Editing a minibinder against a putative transcriptional regulator from Actinomycetes

An arginine near the start of a helix stood out in the modelled site on the target, a putative transcriptional regulator from Actinomycetes. The starting design, an 87-residue minibinder, surrounded it with an aromatic ring, a stretch of loop backbone and an aspartate. Nothing here was measured in an experiment: all structures and binding effects were computed predictions.

Target sequence, possibly one domain of the protein: MRIGELARRTAVSERLLRYYEEQGLLHPARLASGYRVYAESDVDQVRRIRTLLSAGLPTTLIAQVLPCVREDGGRLVPCAGLVADLTRERARIDARIDDLAASRRVLNTVIIAGETEPYDVEPPPGRGSARPAGRPTSTG

Starting binder sequence: SAAAERAELYQDAANRLQQVIFLALGDDDLTDEEDREALRLFRAIKAGSGEAIDQLADFVERHSDKFSEEDKRRISAAFYEVRRLVN

Predicted structure:
Amino acid sequence: MRIGELARRTAVSERLLRYYEEQGLLHPARLASGYRVYAESDVDQVRRIRTLLSAGLPTTLIAQVLPCVREDGGRLVPCAGLVADLTRERARIDARIDDLAASRRVLNTVIIAGETEPYDVEPPPGRGSARPAGRPTSTG
Amino acid sequence: SAAAERAELYQDAANRLQQVIFLALGDDDLTDEEDREALRLFRAIKAGSGEAIDQLADFVERHSDKFSEEDKRRISAAFYEVRRLVN
């Protein structure tokens, strides 16, 4: 089938289908004229790609996972080595979580210090803060 | 190496940016000329061009009426990752 029929059957734009090919996720046949020809199996492949991308996996990992995973009775069946690749991706995600948690701890420390030092706490912006007279005078 | 890992993360971020924009756009949302412009900008971004990142952001803003609020959030997050990792 041509790219337009694949797009209609999968509800995926032709623009996105060409992107999938550029990323190595689809491999249409090429005729001597150079135009793309897709097989019936590409319909399921496009749907699989969309599911994995919507789950937030990077395209490099998806390219490794797609040939490694089969559907059997509506479930994904992994091949050898898939668990190792997914474990590495989970470790990258865990590292990002740890970085964010560290940032959150620093912010909490600053917030707590501001709540426990009332005599030098600056008023919140935009809350009708009226200051007593006695602003620092300009030097002059 | 740390440099190779950062380069891989940057390529993933640039590809994700292209994906979230292309997922949001239908085939009729761009003219052929606009589509070629977007593709040229994505190629330059993958090559490390900070100027192309800014030019793509301007391109997205010019087409803001074609994006839902959810699309805008995803696109903004993807831009943040690309900007964080460039250079």

That arginine was target R15. The binder's first helix lay across target R15, Y19, L53 and P58, and the loop after it reached target S13 and E14. Binder D35, on the second helix, paired with target R15, while binder E8 and E81 paired with target R92 and R96, respectively. Each mutant was made from the current lead, the best design up to that point, and compared with it. All edits were in the binder.

1. With E8A and L23D, computed binding went up. On the first helix, binder L23 had only grazed target L16, whereas D23 packed against it and formed a salt bridge with target R50. Binder D27 also gained a backbone hydrogen bond to target R15. At position 8, alanine gave up the salt bridge to target R92 and made no lasting contact. Placing a carboxylate beside R50 plausibly outweighed that loss, although the edits were not tested separately. Both were carried forward.

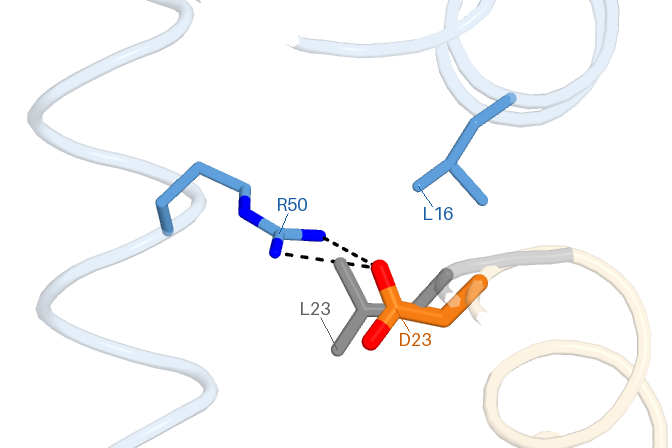
Binder edit L23D beside target L16 and R50, with the old side chain in gray, the new one in orange and target residues in blue. Dashes in these pictures mark polar contacts in a single prediction; some don't hold up in repeat predictions, and the text doesn't count them.

2. The loop edits D27Y and L30E were predicted to diminish binding sharply. Binder D27 had rested against target S13 and E14 and hydrogen-bonded to the backbone of E14 and R15, while binder L30 had leaned on R15. Aspartate suits the start of a helix, where exposed backbone NH groups need acceptors, and a bulky tyrosine may have been unable to fill that role. The mutant could not be placed reliably on the target, so its own contacts were unknown.

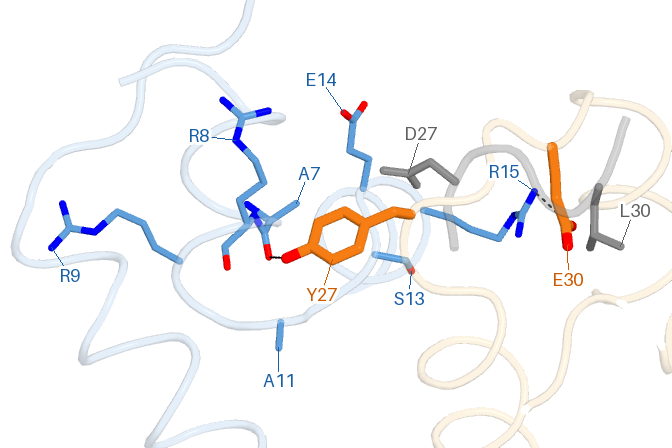
Binder edits D27Y and L30E, with nearby target residues including S13, E14 and R15.

3. L25Y and D29T, also in the loop, sent computed binding far down. Binder L25 had only brushed target S13 and R15, and binder D29 had no persistent partner on the target. No dependable binding arrangement emerged, and those sparse contacts did not explain so large a loss. A change in loop shape was one untested possibility.

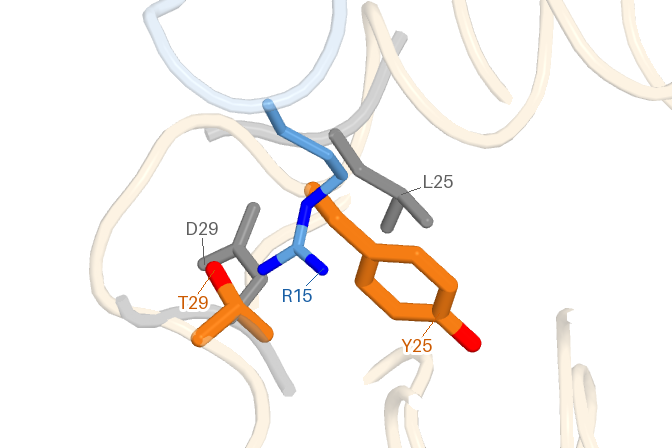
Binder edits L25Y and D29T near target R15.

4. When R16N was combined with F22I, the modelled interface deteriorated severely. Binder F22 had packed against target R15 and Y19, while binder R16 had made only glancing contact with target G56. A flat ring can lie along an arginine or a tyrosine in a way that branched isoleucine cannot. Losing the ring was a reasonable explanation, but the mutant's position on the target was uncertain and R16N may have contributed.

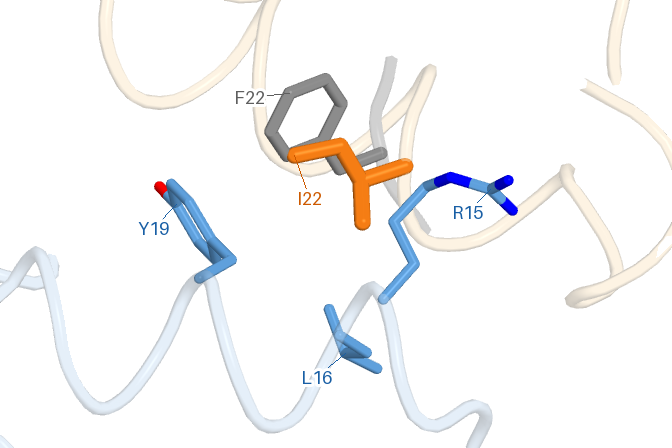
Binder edit F22I with target R15, L16 and Y19.

5. Computed binding went down steeply for D29E with R43Y. Neither binder D29 in the loop nor binder R43 on the second helix held a steady target contact in the current lead, and the mutant yielded no trustworthy complex. The contacts left this result unexplained.

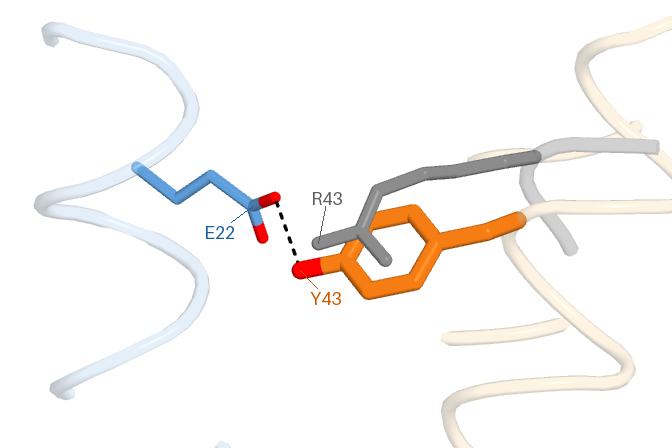
Binder edit R43Y near target E22.

6. D35Y together with R43H was predicted to diminish binding greatly. Binder D35 had formed a salt bridge with target R15, whereas binder R43 had no regular target partner. Tyrosine removed a negative charge beside the target arginine and added considerable bulk. That could account for the loss, although the edits came together and the mutant had no reliable placement to inspect.

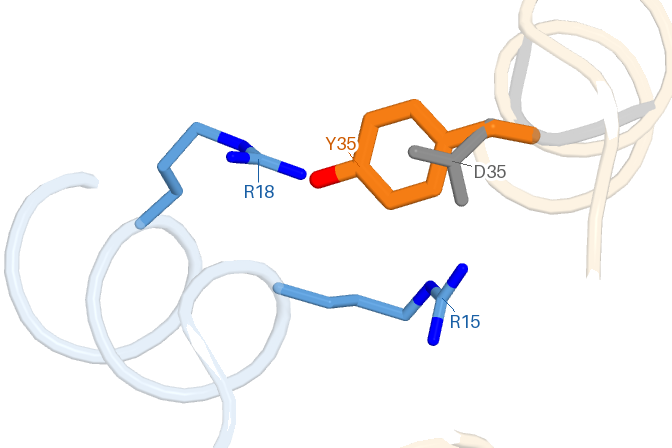
Binder edit D35Y, laid onto the earlier design's pose, with target R15 and R18.

7. The pair A8R and F22Y improved the modelled interface. Binder Y22 kept the packing that phenylalanine had made against target R15 and Y19, and extended it to target L16. Binder R8 replaced a residue with no steady contact and sat near target R92, a meeting of like charges with no obvious benefit. Broader aromatic packing therefore seemed the likelier cause, though neither edit was isolated. This mutant became the current lead, carrying R8, Y22 and D23.

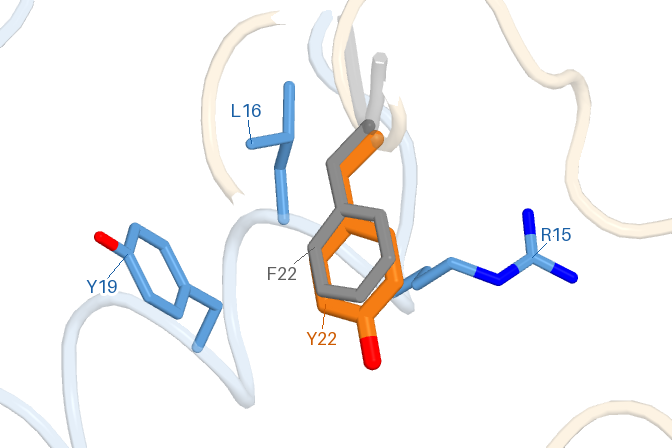
Binder edit F22Y with target R15, L16 and Y19.

8. With Q19K and D35S, computed binding went down a long way. Binder Q19 had lain against target Y19 and L53, a largely nonpolar surface where a lysine's charge could be costly to bury. Serine at binder position 35 could not reproduce the salt bridge to target R15. Either change might have been responsible, and the predicted complex was too uncertain to distinguish them.

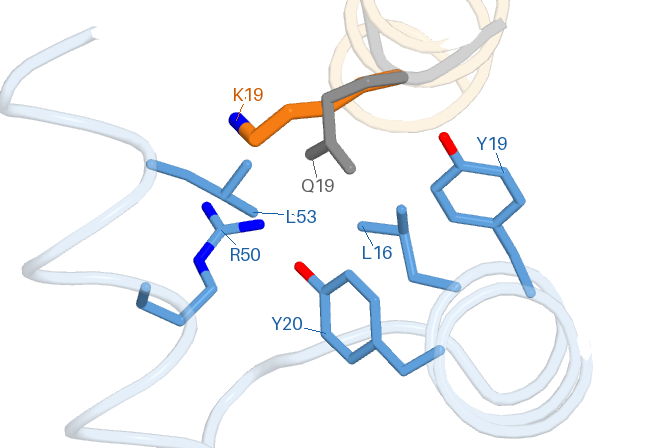
Binder edit Q19K, laid onto the earlier design's pose, among target L16, Y19, Y20, R50 and L53.

9. The single edit Y22D made the modelled interface deteriorate drastically. The binder's tyrosine had spanned target R15, L16 and Y19, and with aspartate in its place no credible bound arrangement was found. An acid near R15 might look attractive on charge alone, but this result suggested that the position needed the broad packing surface of a ring.

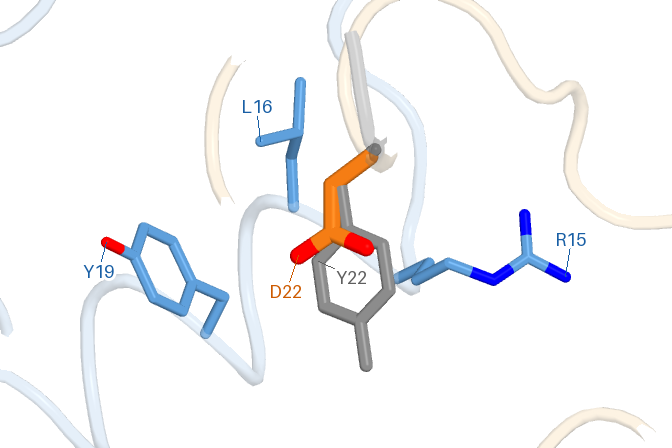
Binder edit Y22D, laid onto the earlier design's pose, with target R15, L16 and Y19.

10. N15K and D35E were predicted to diminish binding substantially. Binder N15 had made a backbone hydrogen bond with target Y19, whereas K15 merely skimmed target Y19, Q23, T59 and T60. Binder E35 preserved the salt bridge to target R15. Elsewhere, binder Q19 lost its packing against target Y19, binder Y22 lost target L16, and binder R43 lost a salt bridge to target E22 that was present in the current lead. These scattered losses suggested that one or both longer side chains had shifted how the binder sat.

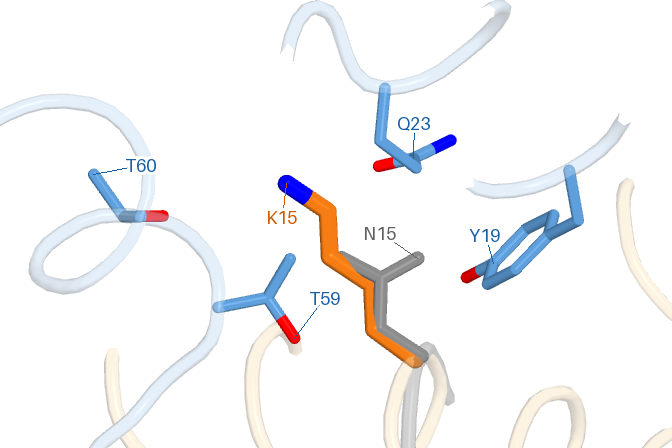
Binder edit N15K with target Y19, Q23, T59 and T60.

11. D23E and D27E left computed binding essentially unchanged. Binder E23 packed against target L16 but lacked the salt bridge to target R50. Binder E27 still packed against target E14 and hydrogen-bonded to its backbone, despite their like charges, but no longer engaged target S13 or R15. The longer acids were apparently tolerated as a pair, although the contacts did not show why the losses cost so little. The current lead kept both aspartates.

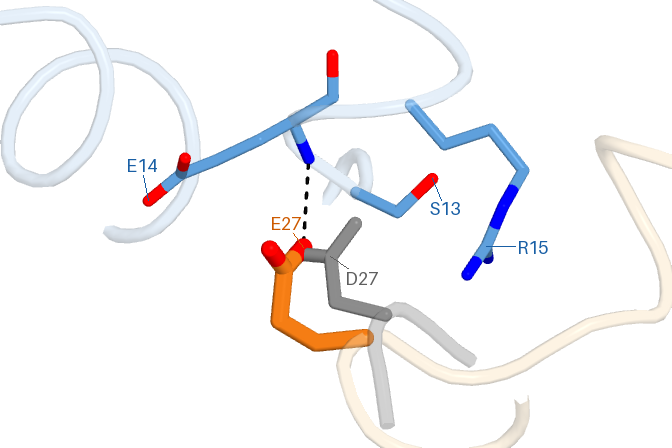
Binder edit D27E with target S13, E14 and R15.

12. After R8K and Q19D, the modelled interface deteriorated markedly. Binder K8 had no steady contact, where R8 had been near target R92. Binder D19 traded glutamine's packing against target Y19 and L53 for hydrogen bonds to target Y19 and T59 and packing against T59. Binder N15 and R16 picked up contacts along target P58 to T60, but binder D12, N15 and Y22 lost their earlier interactions with target P58, Y19 and L16, respectively. The new polar contacts seemingly did not compensate for the packing they replaced.

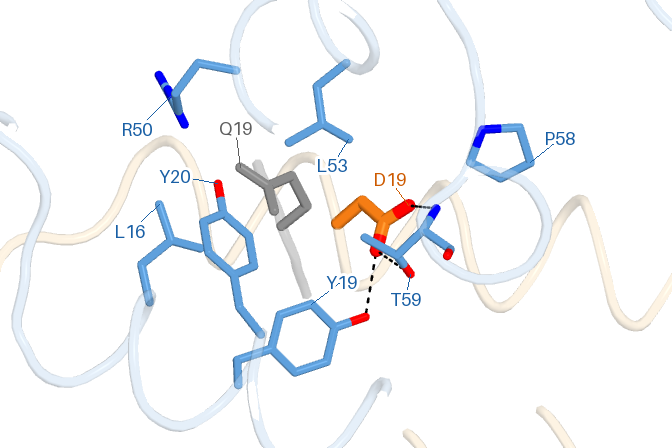
Binder edit Q19D with surrounding target residues, including Y19, L53 and T59.

13. Computed binding went far down with D27K and R43N. Lysine could not accept the hydrogen bonds that binder D27 had taken from the target backbone at E14 and R15, and asparagine could not maintain binder R43's salt bridge to target E22. The mutant had no well-defined position on the target. Any attraction between the new lysine and target E14 was apparently insufficient to offset the changes.

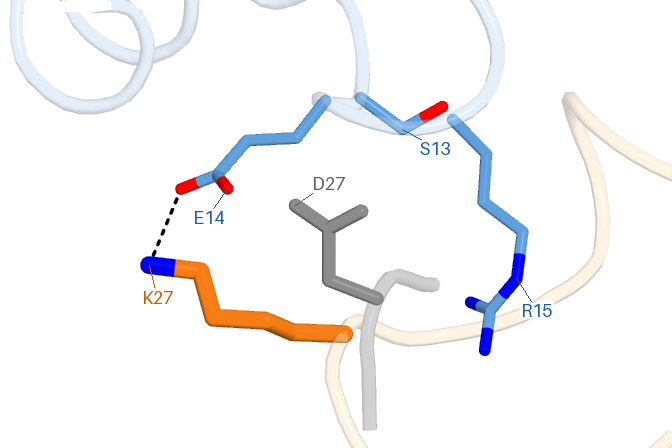
Binder edit D27K with target S13, E14 and R15.

14. On its own, D27V was predicted to diminish binding severely. Valine is close to aspartate in size, but its side chain cannot hydrogen-bond to the backbone of target E14 and R15, and no convincing complex was obtained. Because this edit stood alone, it tied the loss directly to binder position 27. The likely requirement was an acceptor to cap the target helix, which also fitted the earlier tolerance of glutamate.

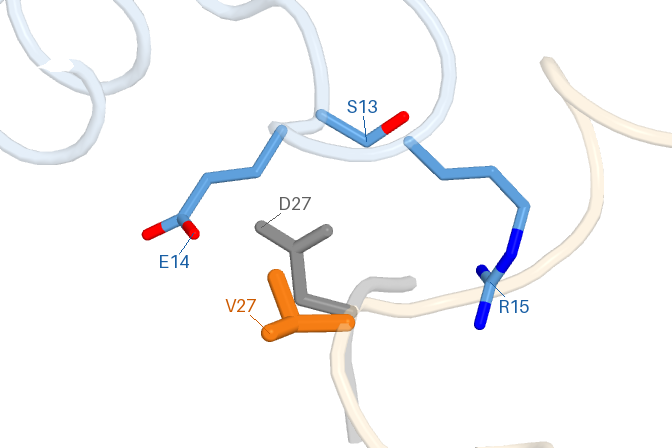
Binder edit D27V with target S13, E14 and R15.

15. Q19I was predicted to boost binding. Binder I19 retained glutamine's packing against target Y19 and L53 and also reached target L16. Around it, binder N15, Q18 and K46 gained hydrogen bonds to target Y19, while N15's backbone hydrogen bond and the salt bridge from binder R43 to target E22 disappeared. A nonpolar side chain appeared to suit this patch of leucine and tyrosine, consistent with the poor results for mutants carrying lysine or aspartate there. I19 joined R8, Y22 and D23 in the current lead.

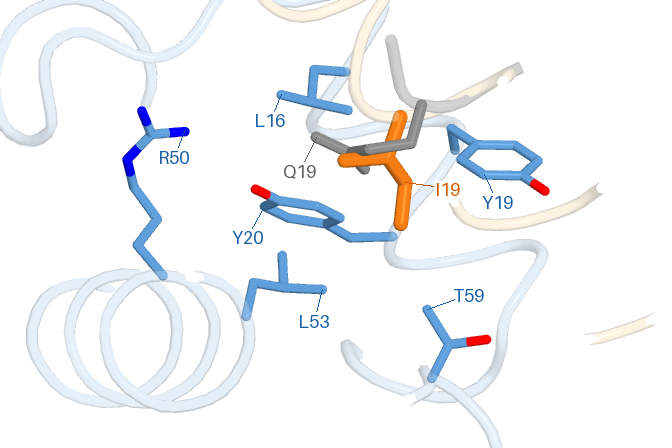
Binder edit Q19I with surrounding target residues, including L16, Y19 and L53.

16. Computed binding held about level with R8E. The edit restored the starting glutamate, replacing a like-charge approach to target R92 with a salt bridge. That reversing the charge mattered so little suggested this pairing contributed little, as is common for salt bridges exposed to water. The current lead retained R8.

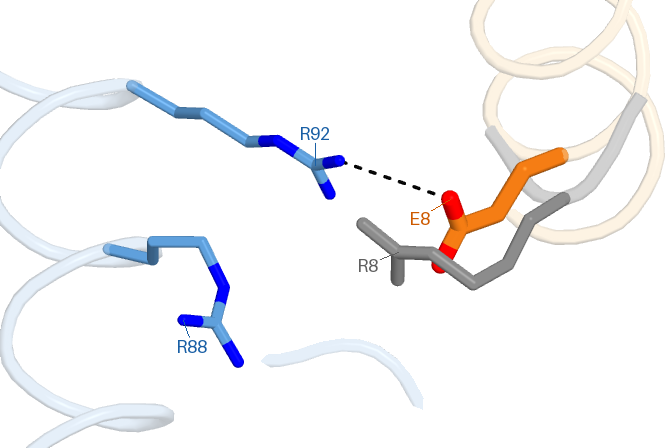
Binder edit R8E near target R88 and R92.

17. R16Y and D35K caused the modelled interface to deteriorate greatly. In the current lead, binder R16 hydrogen-bonded to the backbone of target L53 and L57 and packed against target G56, whereas Y16 only grazed L53. Binder K35 put a positive charge beside target R15, where aspartate had formed a salt bridge. Both changes looked chemically unfavorable, and their shares of the loss could not be separated.

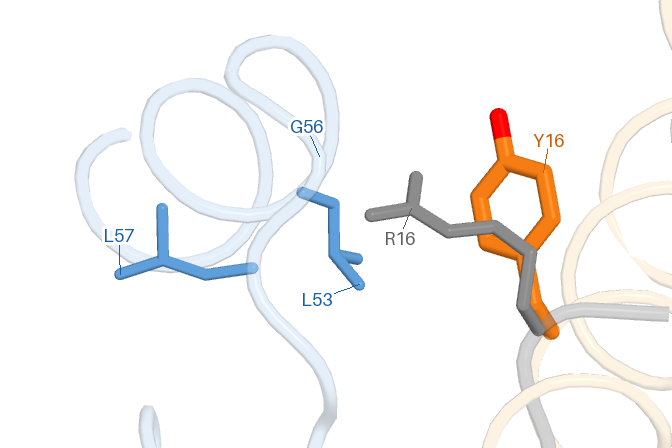
Binder edit R16Y with target L53, G56 and L57.

18. For D27Y with E81I, computed binding went down heavily. Binder Y27 packed against target E14 but made none of aspartate's hydrogen bonds to the target backbone. On the fourth helix, binder I81 lost the salt bridge to target R96 and found no replacement. New hydrogen bonds from binder N15 to target T59 and, through backbone, from binder Y22 to target S13 did not rescue the mutant. The result agreed with the other removals of the acid at position 27, leaving the cost of E81I unknown.

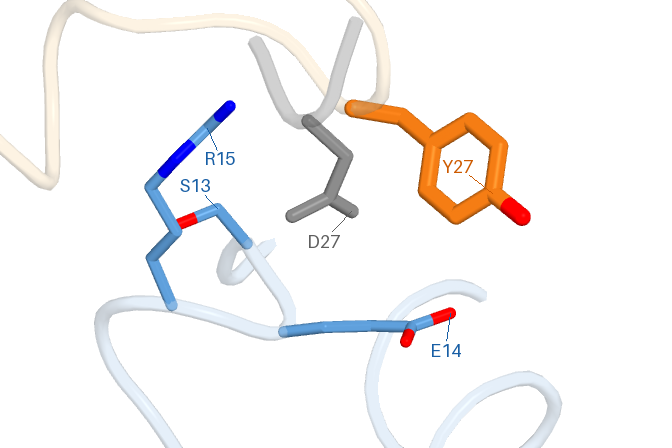
Binder edit D27Y with target S13, E14 and R15.

19. The edits D12E and Y22R were predicted to diminish binding sharply. Binder D12 had packed against target P58 and hydrogen-bonded to target T60, and binder Y22 had covered target R15, L16 and Y19. Arginine removed that ring and would have brought a positive charge close to R15. This fitted the other nonaromatic replacements at position 22, but the mutant could not be positioned with confidence, and D12E may also have mattered.

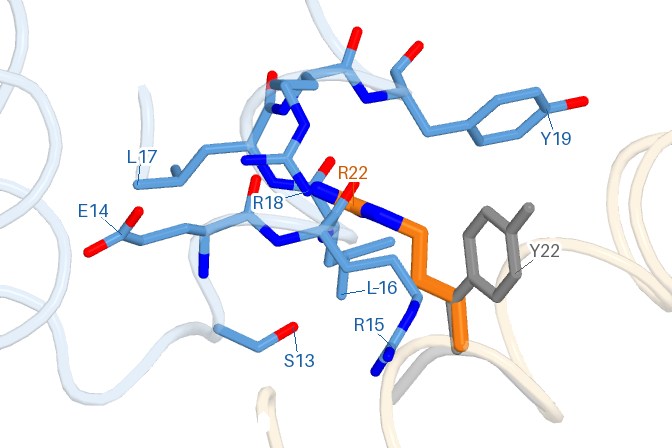
Binder edit Y22R, laid onto the earlier design's pose, with target residues including R15, L16 and Y19.

The best design overall was mutant 15, which differed from the start by E8R, Q19I, F22Y and L23D. Its computed binding was far better than the starting design's, and its interface was predicted with confidence.

Final binder sequence: SAAAERARLYQDAANRLQIVIYDALGDDDLTDEEDREALRLFRAIKAGSGEAIDQLADFVERHSDKFSEEDKRRISAAFYEVRRLVN

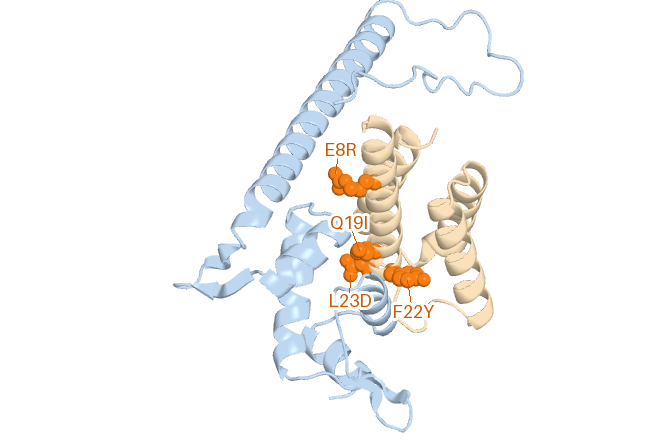
The whole final complex, with the target in pale blue, the binder in pale orange and the side chains that differ from the start as orange spheres.

The predictions favored a binder whose first helix packed closely over target R15, L16, Y19 and L53. That meant a nonpolar side chain, isoleucine, at binder position 19 and an aromatic ring at 22, with tyrosine in the best design. Beside them, an acid at binder position 23 faced target L16 and R50, though its benefit was seen only alongside another edit. In the loop, the predictions favored an acid at binder position 27 to accept hydrogen bonds from the target backbone, with aspartate reaching both E14 and R15 and glutamate apparently tolerated.

Around this core, the favored design kept binder D35 paired with target R15, binder N15 bonded to target Y19 and Q23, and binder R16 bonded to the backbone of target L53 and L57. The evidence for these positions came only from paired edits. Binder position 8 accepted either charge. The predictions argued against charged residues at 19, nonaromatic residues at 22 and loss of the acid at 27 or 35, and they called for caution in editing the loop, even where it scarcely met the target.